Side-chain replacements in an antibody Fv modelled against a Thermogladius MoaD/ThiS protein

The target was a MoaD/ThiS family protein from Thermogladius, possibly a single domain of it. The site lay across several strands, their neighbouring loops and the C-terminal tail. All structures and outcomes described here were computed, and none rests on measurement.

The target sequence was: MPRVKFMLWLKDKTGVSEEFISAGSLSELVNTLSSKYRVLDELYRRGELIVLVNGVSVNPAAPVSLKEEDEVVLLPPVSGG

The starting Fv was: VH: QVQLVQSGAEVKKPGSSVKVSCKASGGIISDYNISWVRQAPGQGLEWMGWIWSVIGRENYAQKFQGRVIITADESSNTAYMELNSLKSEDTAVYYCAKDEYHPNSGDYPYSVFAFDIWGQGTMVTVSS VL: DIVLTQTPLSLPVSLGDQASISCRSSQSLDDGYGPGNLHWYLQKPGQSPKLLIYKVSNRASGVPDRFSGSGSGTDFTLKISRVEAEDLGVYFCSQTSNRFESTFGAGTKLELK

Co-folded model of the target and the binder:
Amino acid sequence: MPRVKFMLWLKDKTGVSEEFISAGSLSELVNTLSSKYRVLDELYRRGELIVLVNGVSVNPAAPVSLKEEDEVVLLPPVSGG
Amino acid sequence: QVQLVQSGAEVKKPGSSVKVSCKASGGIISDYNISWVRQAPGQGLEWMGWIWSVIGRENYAQKFQGRVIITADESSNTAYMELNSLKSEDTAVYYCAKDEYHPNSGDYPYSVFAFDIWGQGTMVTVSS
Amino acid sequence: DIVLTQTPLSLPVSLGDQASISCRSSQSLDDGYGPGNLHWYLQKPGQSPKLLIYKVSNRASGVPDRFSGSGSGTDFTLKISRVEAEDLGVYFCSQTSNRFESTFGAGTKLELK
Repeated sequence: MPRVKFMLWLKDKTGVSEEFISAGSLSELVNTLSSKYRVLDELYRRGELIVLVNGVSVNPAAPVSLKEEDEVVLLPPVSGG
Repeated sequence: QVQLVQSGAEVKKPGSSVKVSCKASGGIISDYNISWVRQAPGQGLEWMGWIWSVIGRENYAQKFQGRVIITADESSNTAYMELNSLKSEDTAVYYCAKDEYHPNSGDYPYSVFAFDIWGQGTMVTVSS
Repeated sequence: DIVLTQTPLSLPVSLGDQASISCRSSQSLDDGYGPGNLHWYLQKPGQSPKLLIYKVSNRASGVPDRFSGSGSGTDFTLKISRVEAEDLGVYFCSQTSNRFESTFGAGTKLELK
């Protein structure tokens, strides 16, 4: 199962720093997380959810296949001041 | 407001190393994607690499792979760029810059990063 | 690697002129969801670069509305409707990859005739 990491203040909202999610695609993963966590659904709808798959920035709506060993990092926006 | 303040100018001999610091104020350096960009006299800008401590990653331009080391120290709120085996062509102003998350104007579900805050630059002169 | 070609390399102007600077990418920057990840910076003499325009057409905070960016695919343009003395310097276009790797154009020097 892909490993999902919640960076910065996201982990306070999810209650965990990481989670394994059964998903074969990024869209399936995002749908699962959006259903489970309102904060992620809100960030996704605003275009503010930063998604990295194995260190590569991806559009969370893109048709990306996921492998069992993949790492998905989620970041919120970080204000500069 | 976030600011990046760099260490002072350095004069180095060929074959030596230089370590330039970049201290953040008004923000936490480890939260940011911090890049290093250099500019030789009268030349354009050349990206060297970045560090993003919160995600535990760094990346170096191929040209500098093996010679550059980019680090960050959370306790001092400072990023560092070390360039080894200096040559005269490494004479340049070295900048640190912060990548900033820039949401689209609400029309796209995908945002991009651009360098919104730059340090003042550090002149490194390599001469015999 | 993506190559950005700026034209012209030097742009002599009088104050009050309109100025136009082109940036051409070696490959399309479109991602299917909007304009490319192309940005513009100004470096005034003796200063660090400053962000002017991000993602083709969005003005950074504090940037006057006489600056506008446009383009898509491989062809991008920065326009200054009326050049002021504070606008003199070198303009760089830049792109940022999805691995946060950046490339820069060679620069366009905006200078007085």

Residues were numbered sequentially along each chain, without an antibody numbering scheme, and binder residues are marked heavy or light. Initially, heavy CDR-H2 covered target M7, L8, L52 and L75 and reached E71. CDR-H3 met target I50 and N59, and light CDR-L3 ran alongside target V56 and S57.

The first mutant, with heavy N104Y, heavy F115M and light N98Q, was predicted to bind much less strongly than the starting design. Neither CDR-H3 residue had made steady contact, whereas light N98 had touched target V56 and paired with the backbone of S57. The mutant could not be placed reliably on the target, so contacts offered no explanation.

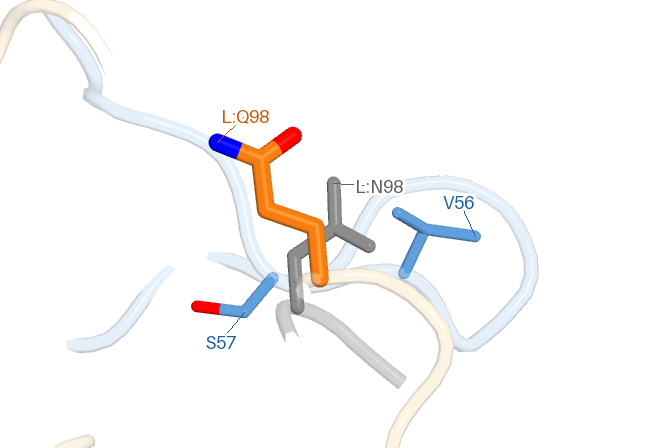
Light N98Q laid onto the earlier pose near target V56 and S57, with the old side chain gray, the new one orange and target residues blue. Throughout, dashed lines are the polar contacts of just the one model drawn; the text follows the consensus of the predictions, so the two can differ.

For heavy D99L, heavy N104Y and light N98Q, predicted binding was higher, and this mutant became the best design so far. Light Q98 kept the backbone pairing and added a hydrogen bond to the target S57 backbone, plausibly through its longer amide side chain. Neither heavy position made steady contact. Comparison with the first mutant suggested that heavy F115M had been harmful, heavy D99L helpful, or both.

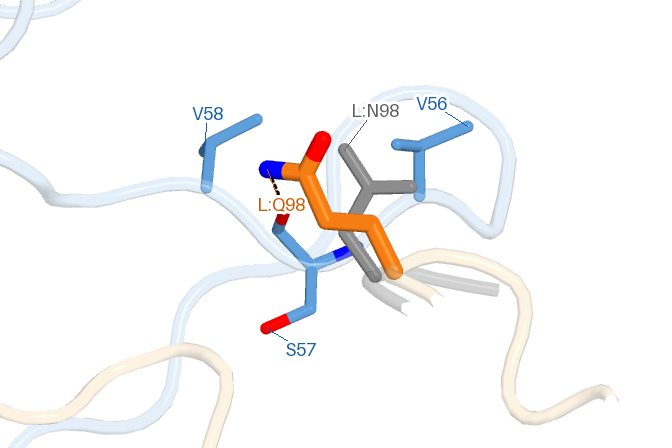
Light N98Q beside target V56, S57 and V58.

The next change was light R99Y, and the computed outcome was a steep decline. Both side chains lay against target V56, but heavy R57 lost its salt bridge to target E71 and its contact with N54. The aromatic ring may have disturbed the neighbouring heavy loop.

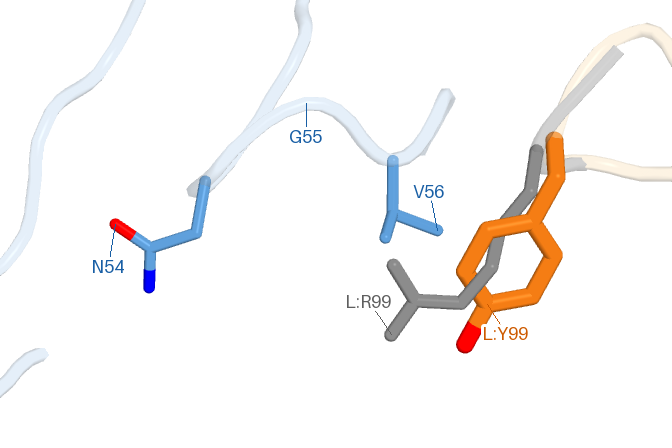
Light R99Y with target N54, G55 and V56.

The predicted effect of heavy R57V was much weaker binding. In CDR-H2, arginine had rested against target N54 and G55 and paired with E71, whereas valine made no steady contact. A short, uncharged side chain was probably ill suited to this polar, acidic patch.

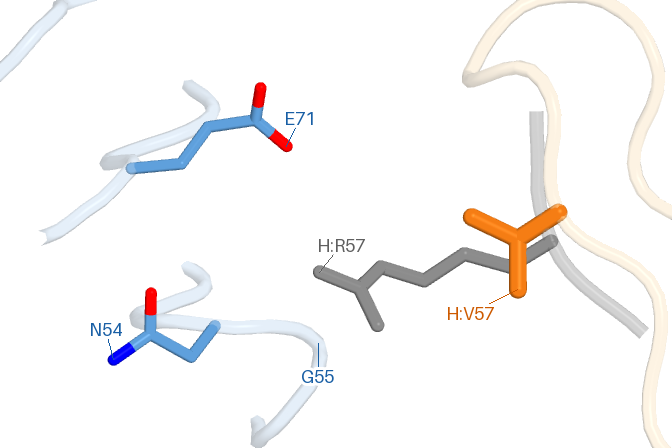
Heavy R57V with target N54, G55 and E71.

Introduced together, heavy R57H, heavy F113L and light Q98L were a large setback for modelled binding. The pose shifted, heavy H57 only grazed target E71, and heavy L113 lost the contact that phenylalanine had made with target I50. Light L98 kept its backbone pairing with target S57, but leucine has no side-chain group for hydrogen bonding. Any of these losses could have contributed.

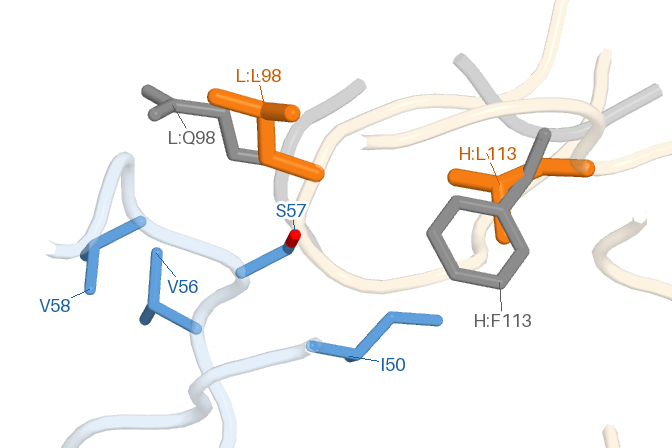
Light Q98L and heavy F113L with target I50, V56, S57 and V58.

The mutant carrying heavy R57T, light Y33M and light Q98L was predicted to bind less tightly than the best design so far. In CDR-L1, methionine preserved tyrosine's contact with target N59. However, threonine gave up the salt bridge to target E71, and leucine again removed the extra hydrogen bond to S57, making these polar losses the likelier causes.

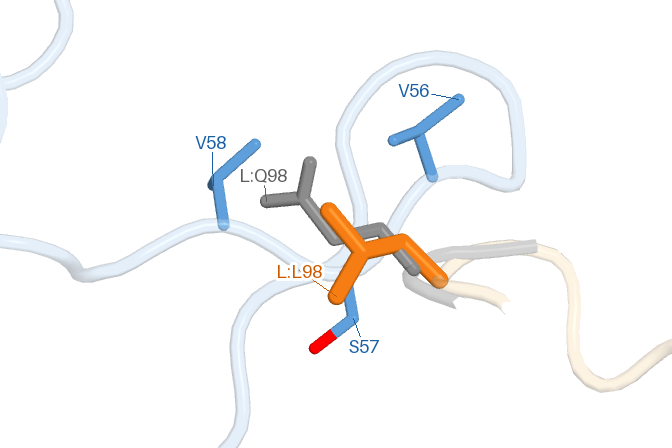
Light Q98L beside target V56, S57 and V58.

With light Q98Y alone, the binder was expected to bind less strongly. The backbone pairing survived, but tyrosine leaned against target S57 without making glutamine's additional hydrogen bond. A flexible amide seemed to suit this backbone edge better than a bulky ring.

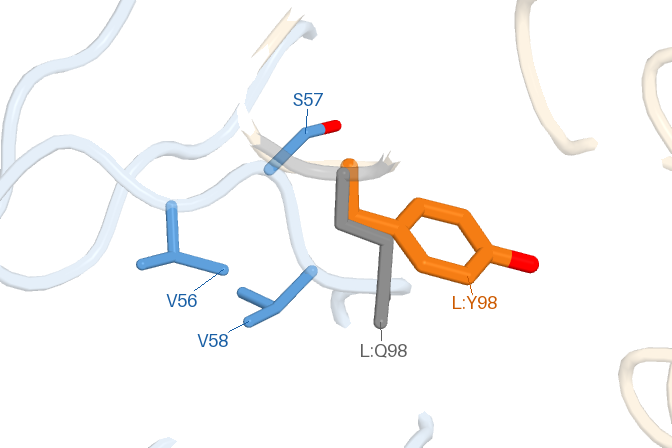
Light Q98Y beside target V56, S57 and V58.

For heavy I55W, computed binding was much lower. Isoleucine in CDR-H2 had touched target M7, while tryptophan instead reached L52, G55 and V73 and hydrogen-bonded to E71. Meanwhile heavy W52 lost target L52, and heavy R57 lost target N54 and G55. The large indole apparently gained its contacts by displacing its neighbours.

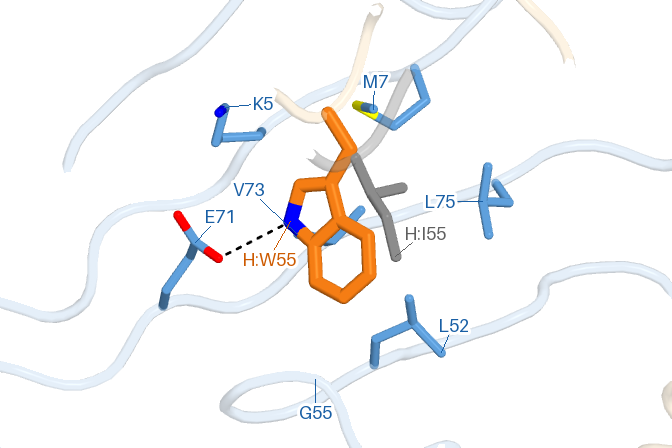
Heavy I55W among target M7, L52, G55, E71, V73 and L75.

Heavy R57H was then made by itself, and the outcome was a large predicted decline. Histidine retained none of arginine's steady contacts with target N54, G55 or E71. Being shorter and mostly uncharged at neutral pH, it was probably a poor partner for the glutamate.

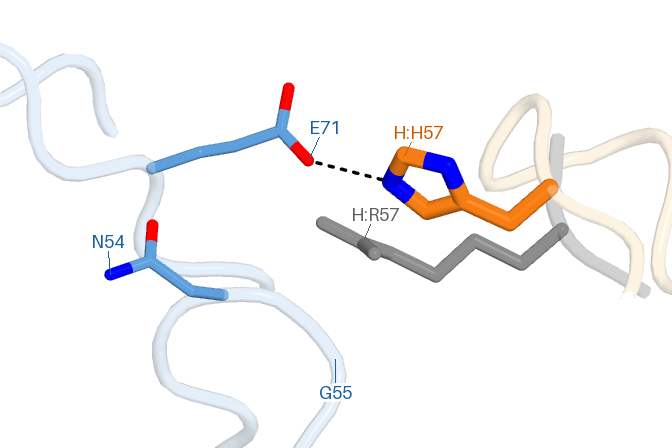
Heavy R57H with target N54, G55 and E71.

The expected effect of heavy R57K, heavy Y110H and light R99G was weaker binding. Lysine kept the positive charge and the contact with target G55, but not the salt bridge. Histidine and glycine only brushed target N59 and V56 respectively, where the larger originals had rested firmly. With all three positions loosened, none could be singled out.

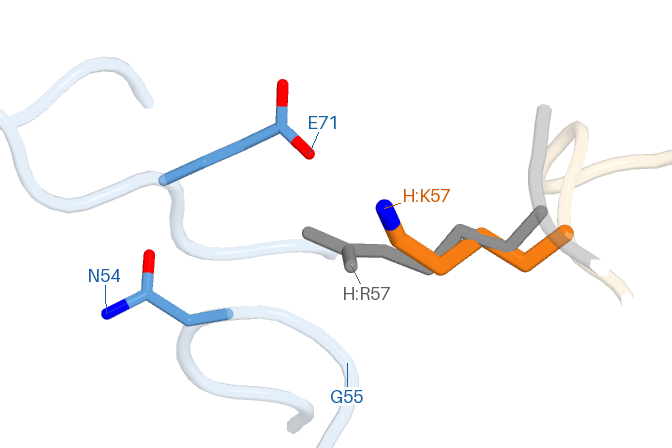
Heavy R57K with target N54, G55 and E71.

Introduced into CDR-H3, heavy F113W improved predicted binding and was carried forward. Tryptophan kept phenylalanine's contact with target I50 and added a hydrogen bond to S57, although light Q98 lost its extra bond to that serine. The indole, a hydrophobic ring bearing an NH donor, seemed well matched to a spot where nonpolar and polar residues met.

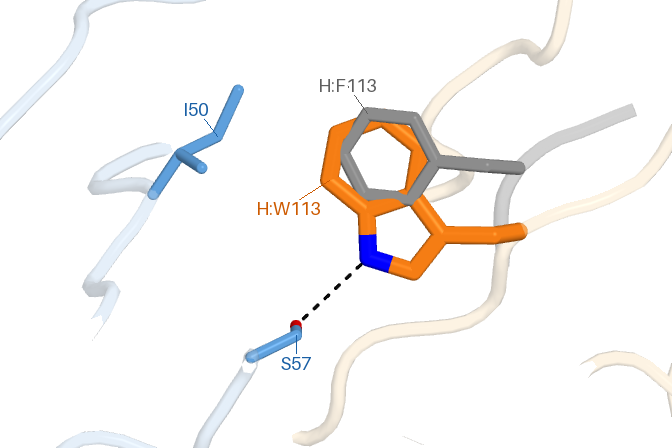
Heavy F113W with target I50 and S57.

The mutant with heavy V54F, heavy Y110R and heavy S111D bound far less tightly in the prediction than the best design so far. Phenylalanine added target M7 to valine's contact with L8, and aspartate hydrogen-bonded to target S57, which serine had only skimmed. Arginine, like tyrosine, scarcely reached target N59. These apparent gains did not explain the outcome.

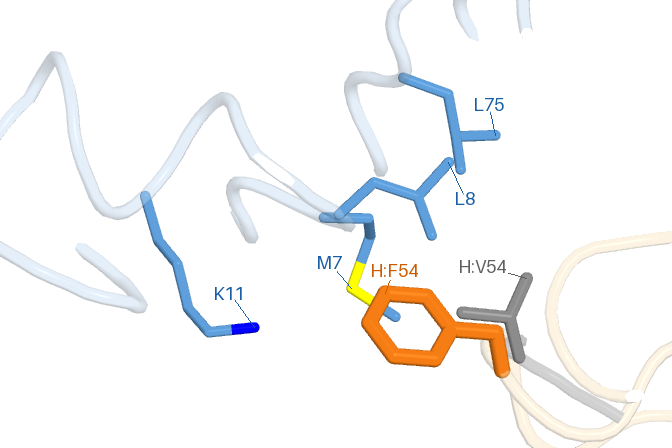
Heavy V54F with target M7, L8, K11 and L75.

Given heavy D31G, heavy Y101R and heavy S111Y, the binder was predicted to bind less strongly. Glycine in CDR-H1 gave up the contact with target L8. Arginine still touched target I50 but lost the hydrogen bond to the G47 backbone, while heavy Y111 bonded to the backbone of target G47 and E48. The new bonds may not have compensated for the losses.

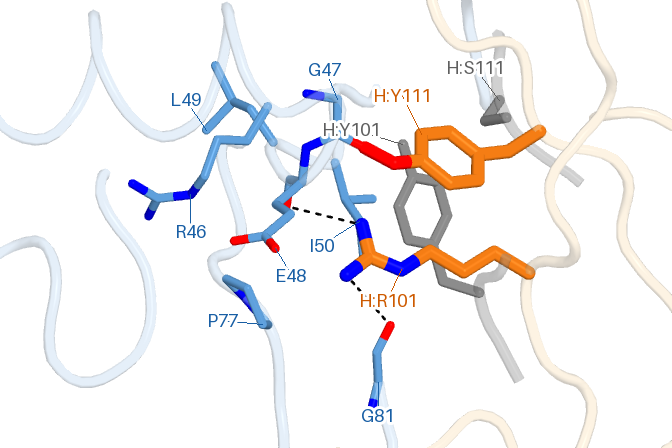
Heavy Y101R and heavy S111Y with target G47, E48, I50 and P77.

For heavy R57I, heavy Y101W and heavy Y110D, modelled binding was far lower. Isoleucine lost the salt bridge to target E71, and aspartate lost even the faint contact with N59. Tryptophan spread over target E48, I50 and P77 but lacked tyrosine's bond to G47. Earlier single mutants made heavy R57I a suspect, though it was not isolated here.

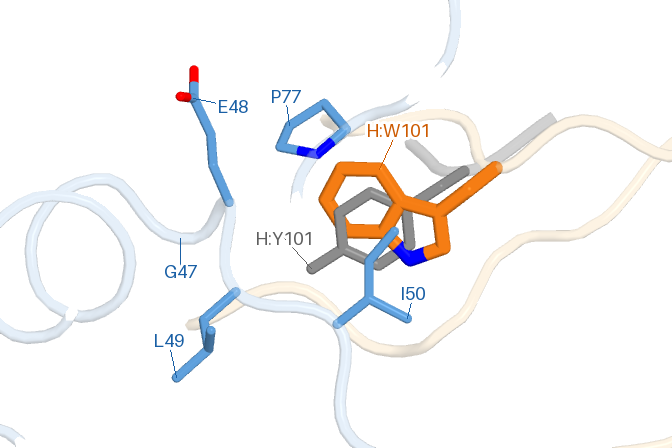
Heavy Y101W with target G47, E48, I50 and P77.

Heavy R57K, heavy D107N and heavy A114T were made together, and the computed outcome was an improvement, so all were kept. Lysine made no steady contact, giving up target G55 and E71. In CDR-H3, where neither original residue had made steady contact, asparagine just reached target A61 and threonine remained uninvolved. Elsewhere, heavy E100 gained a hydrogen bond to target S79, and heavy Y101 exchanged its bond to target G47 for one to N59. The loop may have settled differently, but no single replacement could be credited. The salt bridge was dispensable here, although lysine's charge may still have helped.

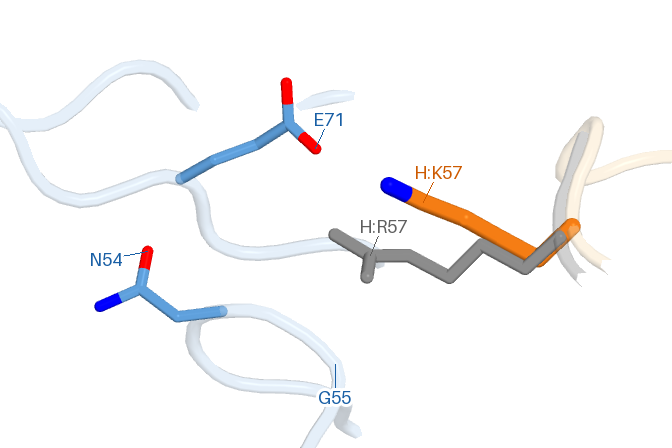
Heavy R57K with target N54, G55 and E71.

This last mutant was the best overall, with a confidently modelled interface and far stronger predicted binding than the start. It carried heavy R57K, D99L, N104Y, D107N, F113W and A114T, together with light N98Q.

Its sequence was: VH: QVQLVQSGAEVKKPGSSVKVSCKASGGIISDYNISWVRQAPGQGLEWMGWIWSVIGKENYAQKFQGRVIITADESSNTAYMELNSLKSEDTAVYYCAKLEYHPYSGNYPYSVWTFDIWGQGTMVTVSS VL: DIVLTQTPLSLPVSLGDQASISCRSSQSLDDGYGPGNLHWYLQKPGQSPKLLIYKVSNRASGVPDRFSGSGSGTDFTLKISRVEAEDLGVYFCSQTSQRFESTFGAGTKLELK

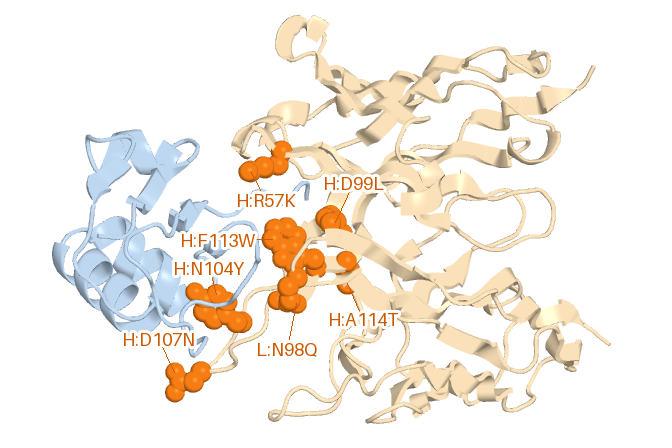
The final complex, with the target pale blue, the binder pale orange and side chains differing from the start shown as orange spheres.

Overall, the predictions favored a binder that covered the target's hydrophobic residues while hydrogen-bonding along S57 to N59. Heavy W113 gave the clearest lesson, offering an aromatic face to target I50 and a donor to S57. In the final model, heavy Y101 also met target I50, and heavy Y104 lay against target G47, N59 and P60. The backbone of heavy residues 108 to 110 bonded to target N59, and the small, polar heavy S111 to S57. Heavy W52, V54 and I55 and light F100 supplied nonpolar cover for target L8, L52 and L75.

The predictions also favored an amide side chain at light 98, arginine at light 99 and a long, positively charged residue at heavy 57. They argued against tryptophan at heavy 55, tyrosine at light 98 or 99, and short, uncharged residues at heavy 57. Added contacts alone were an unreliable guide, particularly when neighbouring residues lost their own.